# Interface substitutions in a minibinder against a MarR family regulator

The target is a MarR family transcriptional regulator from Actinomycetes.

Target sequence: MMVEGGMAPMTARVFAALFLSESGSLTATELAQQLQVSPATISNAVKWLEQRQMLAREREARRVRYFVDVDVWYHTWAASARSIAIWADTTRHGVGIFGADTPTGDRLRTTTQFFELLGHDMGQAAEHWRQALSMRRRR

Starting binder sequence: MSRKEEIKELREKVEEAKENFELYKEIAKELLKEDPNSEMLKAWKEIYEEAKNQSEKLEELLEEIDKQ

A model of the two together, with the target as the first chain:
Amino acid sequence: MMVEGGMAPMTARVFAALFLSESGSLTATELAQQLQVSPATISNAVKWLEQRQMLAREREARRVRYFVDVDVWYHTWAASARSIAIWADTTRHGVGIFGADTPTGDRLRTTTQFFELLGHDMGQAAEHWRQALSMRRRR
Amino acid sequence: MSRKEEIKELREKVEEAKENFELYKEIAKELLKEDPNSEMLKAWKEIYEEAKNQSEKLEELLEEIDKQ
């Protein structure tokens, strides 16, 4: 059901359009035109992406242009890891509500432990990738 | 804050998390169209699919409890 949070496919298309653009940046009008959607749709998608540091803006004269950082893979992976960490915190909060000694609390505790480990591993992978890419660029 | 209000707030956080996981999965899908052999993007897609599945399980559990 796509009634709530139905922006995910369109927001992903906005991100991809910026990432793949030949110019490296696009205005909201160019995005709306290229993707054949309303300016309000672009505004909502851009806000979502900005909140997560997945795109940046620059002001040029009277217009705003949006672009994606050159290290998009690292930044996107790091944002992903933070989201997993927030999820782990969310389920840990649930343990407090239900109590660790209940079946529901126990299931939430197990879920928390899984996502804590995953988030940690994703963070370590991101740092390893950054170091490996930095070393290669020195050549 | 009552238990019912705490459960409501938790349900809202679960819904937001589910939305984020779906977005990250969709981004991986769009980027795989350009680089279909990327093992990193394939892993990313699978990780967020699993995270989404877990959030859906929790959402269902919280809905059942809320109906009581």

All structures and outcomes here come from computed predictions of the interface, not from measurement.

## The binder's N-terminus and second helix

Design 1 introduces R3T at the start of the binder's first helix, where Arg3 hydrogen bonds to the backbone of target Ile97 and rests against target Phe98. Predicted affinity increases, and this design becomes the baseline. Thr3 lies against both target residues, suggesting that a short, branched side chain suits this nonpolar patch. Contacts also shift elsewhere, so the benefit may not be purely local.

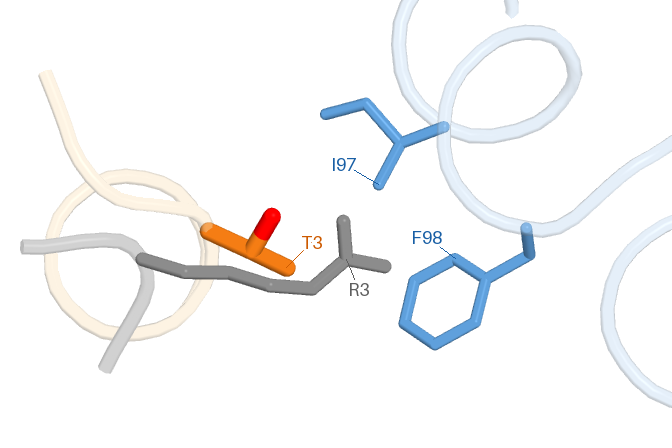
R3T beside target Ile97 and Phe98, with the old binder overlaid on the new pose; the old side chain is gray, the new one orange and target residues blue. These views use one predicted model apiece and draw its polar contacts as dashes; a bond that most other predictions lack is treated as absent in the text.

Design 2 makes L61K in the second helix, where Leu61 contacts target Arg107 and Leu108. It is expected to be a much weaker binder, and Leu61 stays. The variant cannot be placed reliably on the target. A plausible cause is that lysine gives up hydrophobic contact while bringing a positive charge close to Arg107.

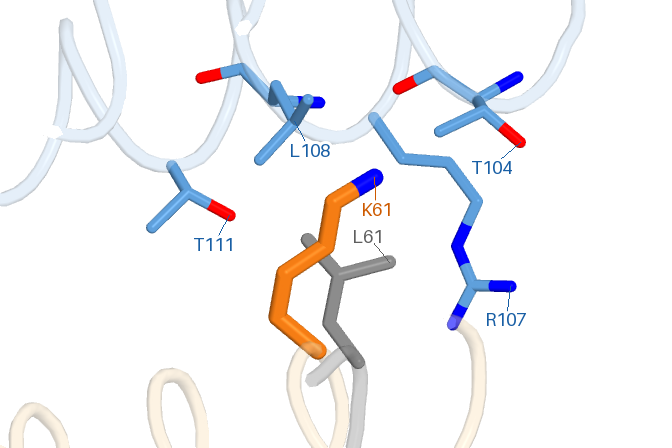
L61K overlaid on the earlier pose, near target Thr104, Arg107, Leu108 and Thr111.

Design 3 carries A51L, midway along the second helix, where Ala51 only grazes target Ile84 and Leu118. Predicted affinity increases, and the substitution joins the baseline. Leu51 lightly brushes the same residues and target Met122, while binder Gln68 gains a hydrogen bond to target Thr104. Leucine may fill spare hydrophobic space, although such light contacts do not fully explain the gain.

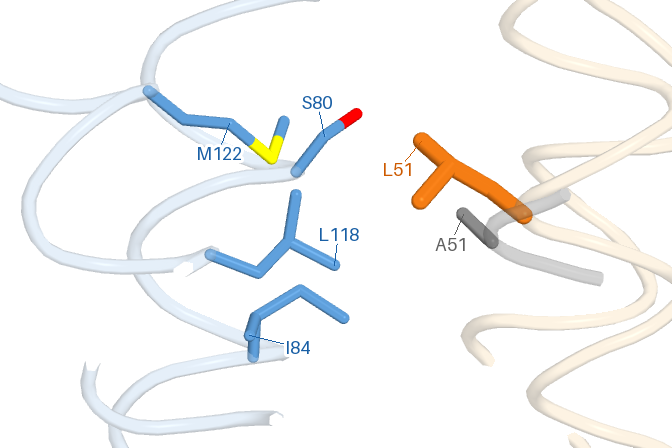
A51L among target Ser80, Ile84, Leu118 and Met122.

Design 4 places Y48Q one turn away, replacing a tyrosine that lies against target Trp77 and Ser80 and hydrogen bonds to the serine. Predicted affinity decreases sharply, so the baseline keeps Tyr48. Gln48 makes only marginal contact with Trp77. Although glutamine can form hydrogen bonds, it apparently reproduces neither the ring's broad surface nor the placement of its hydroxyl.

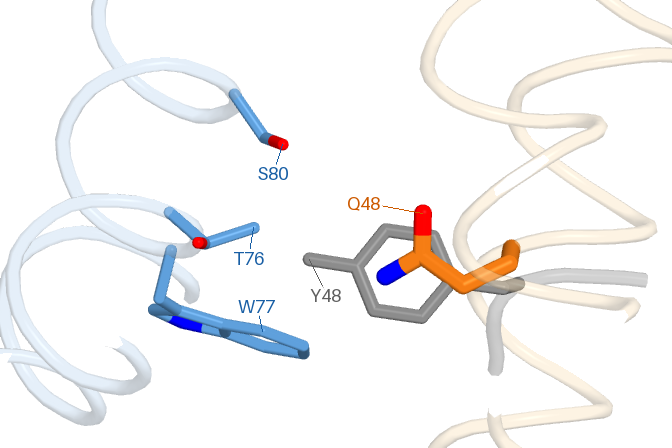
Y48Q with target Thr76, Trp77 and Ser80.

## The surfaces around target Trp73, Trp87 and Arg107

Design 5 combines L31M and L41Q. In the first helix, Leu31 nestles among target Ala16, Phe19, Leu20 and Trp73; in the second, Leu41 just reaches Trp73. The pair is expected to give a far weaker binder and is dropped. No dependable bound arrangement emerges. A more flexible side chain at position 31 or a polar one at 41 could disturb this hydrophobic cluster, but their effects cannot be separated.

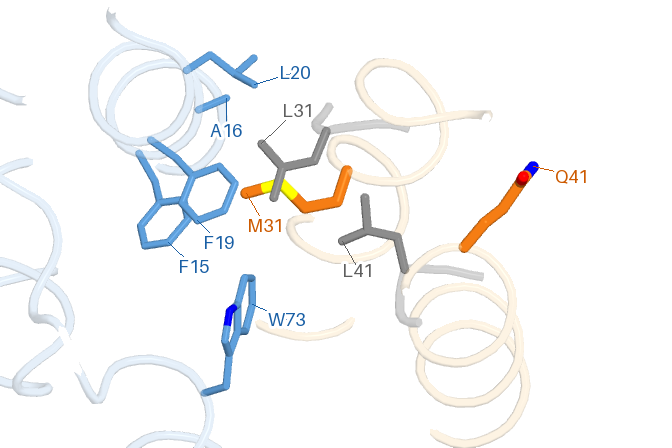
L31M and L41Q superimposed on the earlier pose, with target Phe15, Ala16, Phe19, Leu20 and Trp73.

Design 6 pairs L10F with M40F. Leu10, in the first helix, contacts target Trp87 and Thr90, while Met40, in the second, skims target Trp73. This design is expected to be a stronger binder, and both substitutions enter the baseline. Phe10 keeps the leucine's partners and adds target Thr91, and Phe40 settles against Trp73. Larger aromatic surfaces probably suit these tryptophan patches, though neither substitution can be credited alone.

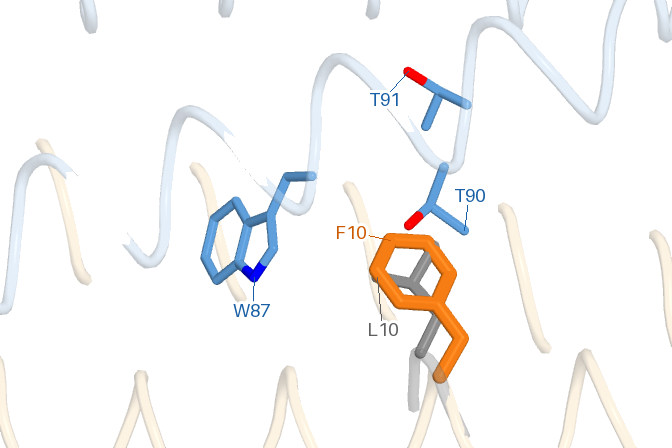
L10F against target Trp87, Thr90 and Thr91.

Design 7 applies L61K to the updated baseline, in which Leu61 leans on target Arg107. Predicted affinity decreases steeply, and the substitution is discarded. As in design 2, the complex cannot be modelled with confidence, consistent with a positive charge being poorly tolerated beside the arginine in either background.

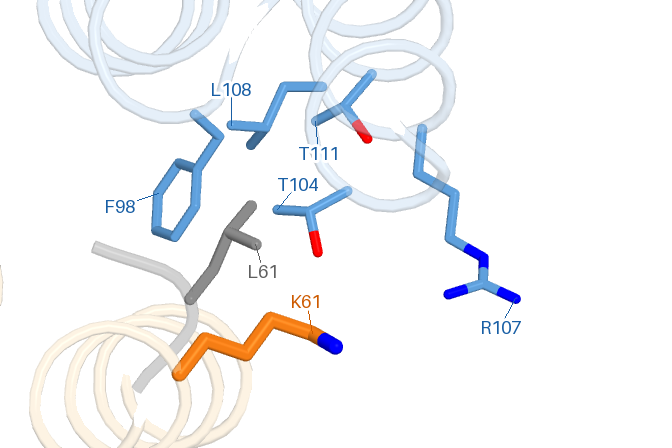
L61K with target Phe98, Thr104, Arg107, Leu108 and Thr111.

Design 8 makes E64L near the end of the second helix, where Glu64 forms a salt bridge with target Arg107. Predicted affinity is essentially unchanged, and Glu64 remains. Leu64 has only glancing contact with the arginine. The salt bridge seems to contribute little overall, as is common for charge pairs exposed to water.

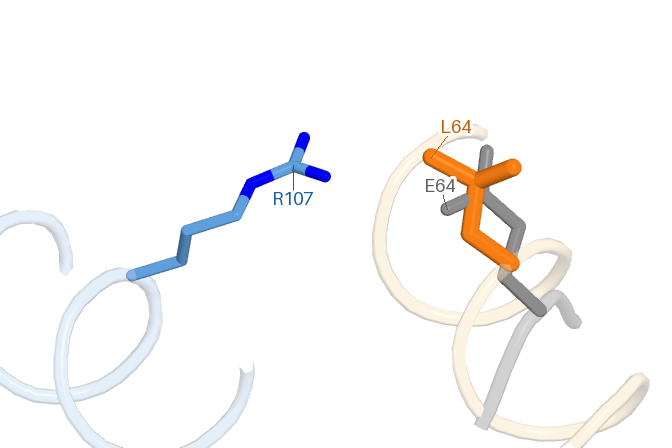
E64L next to target Arg107.

Design 9 introduces L41I at the second-helix leucine that lightly touches target Trp73. It is expected to be a weaker binder and is not retained. Ile41 has no consistent target partner, and neighboring binder Phe40 loses its contact with Trp73. Branching closer to the backbone may disturb the local helix packing, a cost that new contacts along the first helix apparently do not offset.

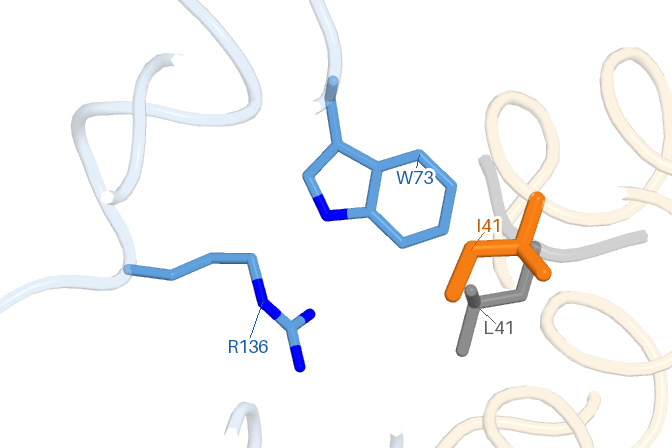
L41I with target Trp73 and Arg136.

## The central face around target Arg52, Ser80 and Thr90

Design 10 combines A17N and Y48F. Ala17, in the first helix, sits against target Trp87; Tyr48 contacts target Trp77 and hydrogen bonds to target Ser80. Predicted affinity decreases greatly, and neither substitution is kept. Asn17 still meets Trp87 and adds a hydrogen bond to target Thr90. Phe48 touches target Ser80 and Ile84 but loses the hydrogen bond and the Trp77 contact. Together with design 4, this suggests a role for the tyrosine hydroxyl, although Asn17 may also be responsible.

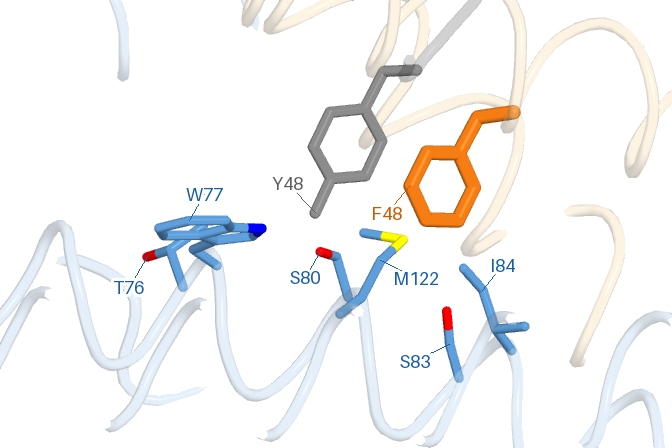
Y48F among target Thr76, Trp77, Ser80, Ser83, Ile84 and Met122.

Design 11 carries N20Q, lengthening a first-helix side chain that hydrogen bonds to target Arg52. Predicted affinity decreases, so Asn20 stays. Gln20 loses that bond and only brushes target Trp48, Arg52 and Ser83. The extra methylene probably moves the amide out of bonding position.

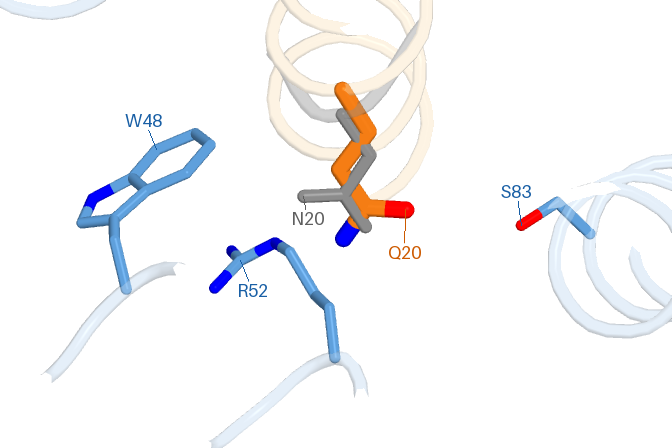
N20Q near target Trp48, Arg52 and Ser83.

Design 12 makes F10N, replacing the ring that covers target Trp87, Thr90 and Thr91. A weaker binder is expected, and the baseline retains Phe10. Asn10 hydrogen bonds to target Asp89 and Thr90, but it does not engage Trp87, and binder Val14 and Ala17 also lose contact with that tryptophan. The new polar bonds appear to be a poor trade for hydrophobic coverage.

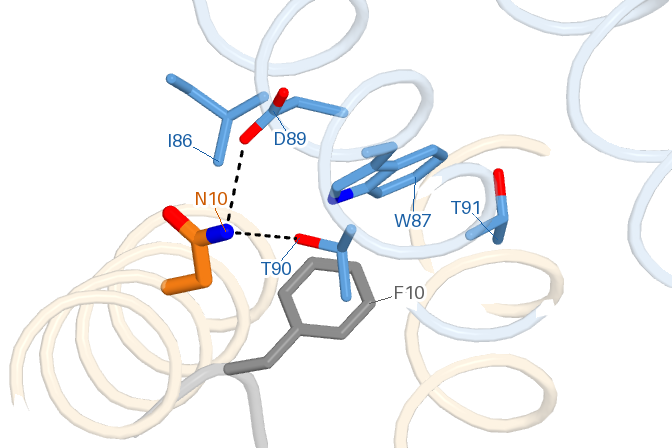
F10N with target Ile86, Trp87, Asp89, Thr90 and Thr91.

Design 13 introduces Y24P within the first helix, where Tyr24 contacts target Met54 and Thr76. Predicted affinity decreases markedly, and Tyr24 is kept. Pro24 reaches only Thr76. Proline removes the aromatic surface and lacks the backbone NH needed for helical hydrogen bonding, so lost packing and helix strain may both contribute.

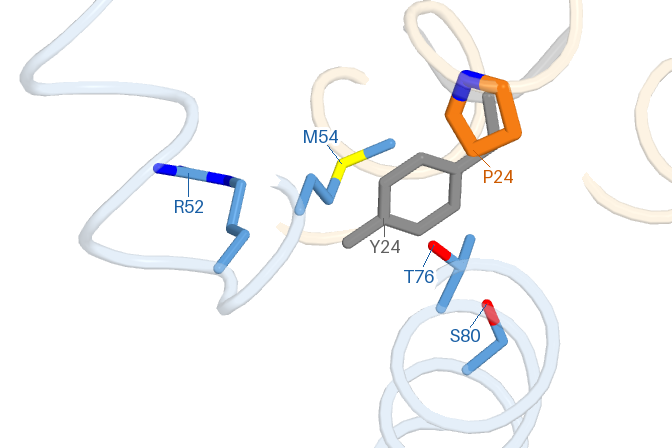
Y24P with target Arg52, Met54, Thr76 and Ser80.

## The binder's first helix and the target's N-terminal helix

Design 14 places E30L at a first-helix position that lies against target Ala12 and Arg13. It is expected to bind about as well as the baseline, which keeps Glu30. Leu30 holds both contacts and adds target Ala16. The added nonpolar contact may simply balance the loss of a negative charge near the arginine.

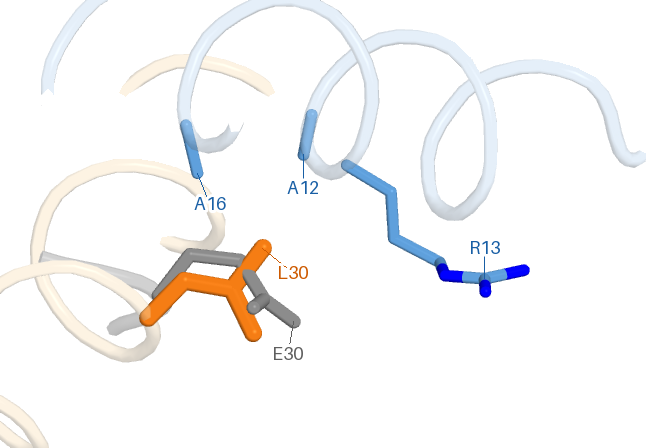
E30L beside target Ala12, Arg13 and Ala16.

Design 15 makes L31E at the adjacent leucine, which is surrounded by target Ala16, Phe19, Leu20 and Trp73. It is expected to be a much weaker binder and is set aside. The prediction yields no trustworthy placement on the target. The likely reason is the cost of burying a carboxylate among nonpolar side chains.

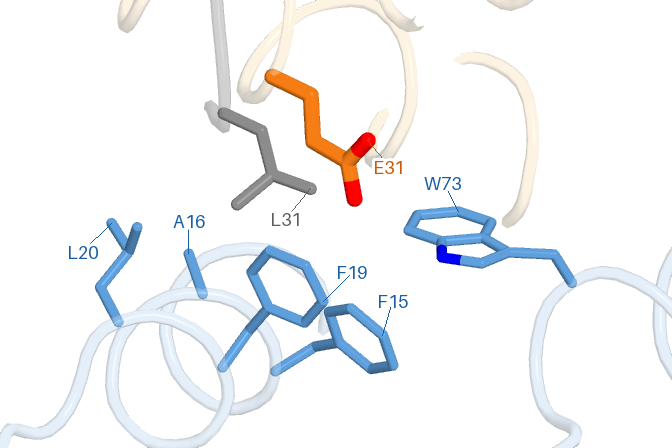
L31E overlaid on the earlier pose, with target Phe15, Ala16, Phe19, Leu20 and Trp73.

Design 16 carries I27L one turn earlier, where Ile27 meets target Ala12 and Phe15. There is a large decrease in predicted affinity, and Ile27 remains. Leu27 keeps Phe15 but exchanges Ala12 for target Met7. Binder Leu23 also loses target Thr11 and Ala12, and binder Asn20 loses its hydrogen bond to target Arg52. Because the two side chains are isomers, shape is the probable cause, with different branching shifting how this stretch of helix sits.

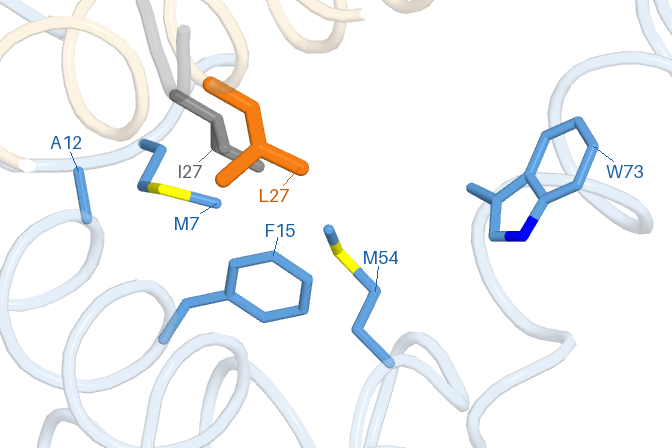
I27L among target Met7, Ala12, Phe15, Met54 and Trp73.

Design 17 introduces E16D at a first-helix glutamate with no persistent target contact. Predicted affinity stays about level, and the baseline is unchanged. Asp16 likewise finds no regular partner, so shortening the side chain while keeping its charge presumably leaves the interface undisturbed.

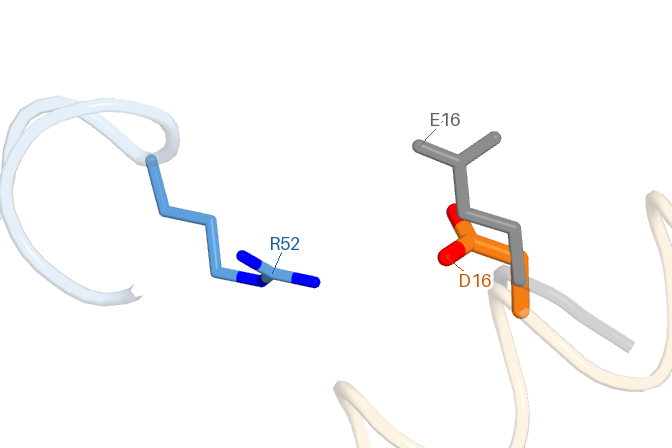
E16D shown with target Arg52.

## The interface as a whole

The best design overall is design 6, which carries R3T, L10F, M40F and A51L. It is expected to be a much stronger binder than the starting sequence, and its interface is modelled with confidence.

Final binder sequence: MSTKEEIKEFREKVEEAKENFELYKEIAKELLKEDPNSEFLKAWKEIYEELKNQSEKLEELLEEIDKQ

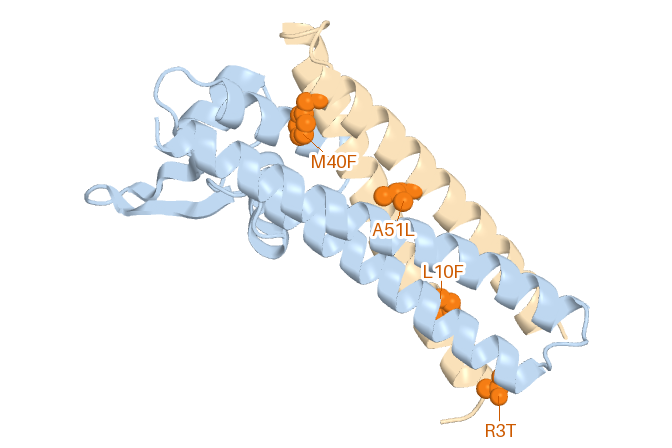
The whole final complex, with the target pale blue, the binder pale orange and side chains that differ from the start as orange spheres.

The predictions favor two helices presenting a closely fitted, mostly hydrophobic face. Along the target's N-terminal helix, they favor isoleucine at binder position 27 and leucine at 31. Binder Phe10, Val14 and Ala17 cover target Trp87, and binder Phe40, with Leu41 beside it, covers target Trp73, although the two phenylalanines are only ever introduced together. Binder Tyr24 spans target Met54 and Thr76, and leucine suits position 61 beside target Arg107. Threonine at binder position 3 and leucine at 51 also raise predicted affinity, though neither is a major contact in the final complex.

The polar residues favored are binder Tyr48, bonded to target Ser80, and binder Asn20, bonded to target Arg52. Binder positions 16, 30 and 64 each tolerate the one substitution tried. The predictions disfavor glutamate at 31, lysine at 61, proline at 24 and small polar replacements for the rings at 10 and 48. They also count against seemingly conservative changes in length or branching at 20, 27 and 41.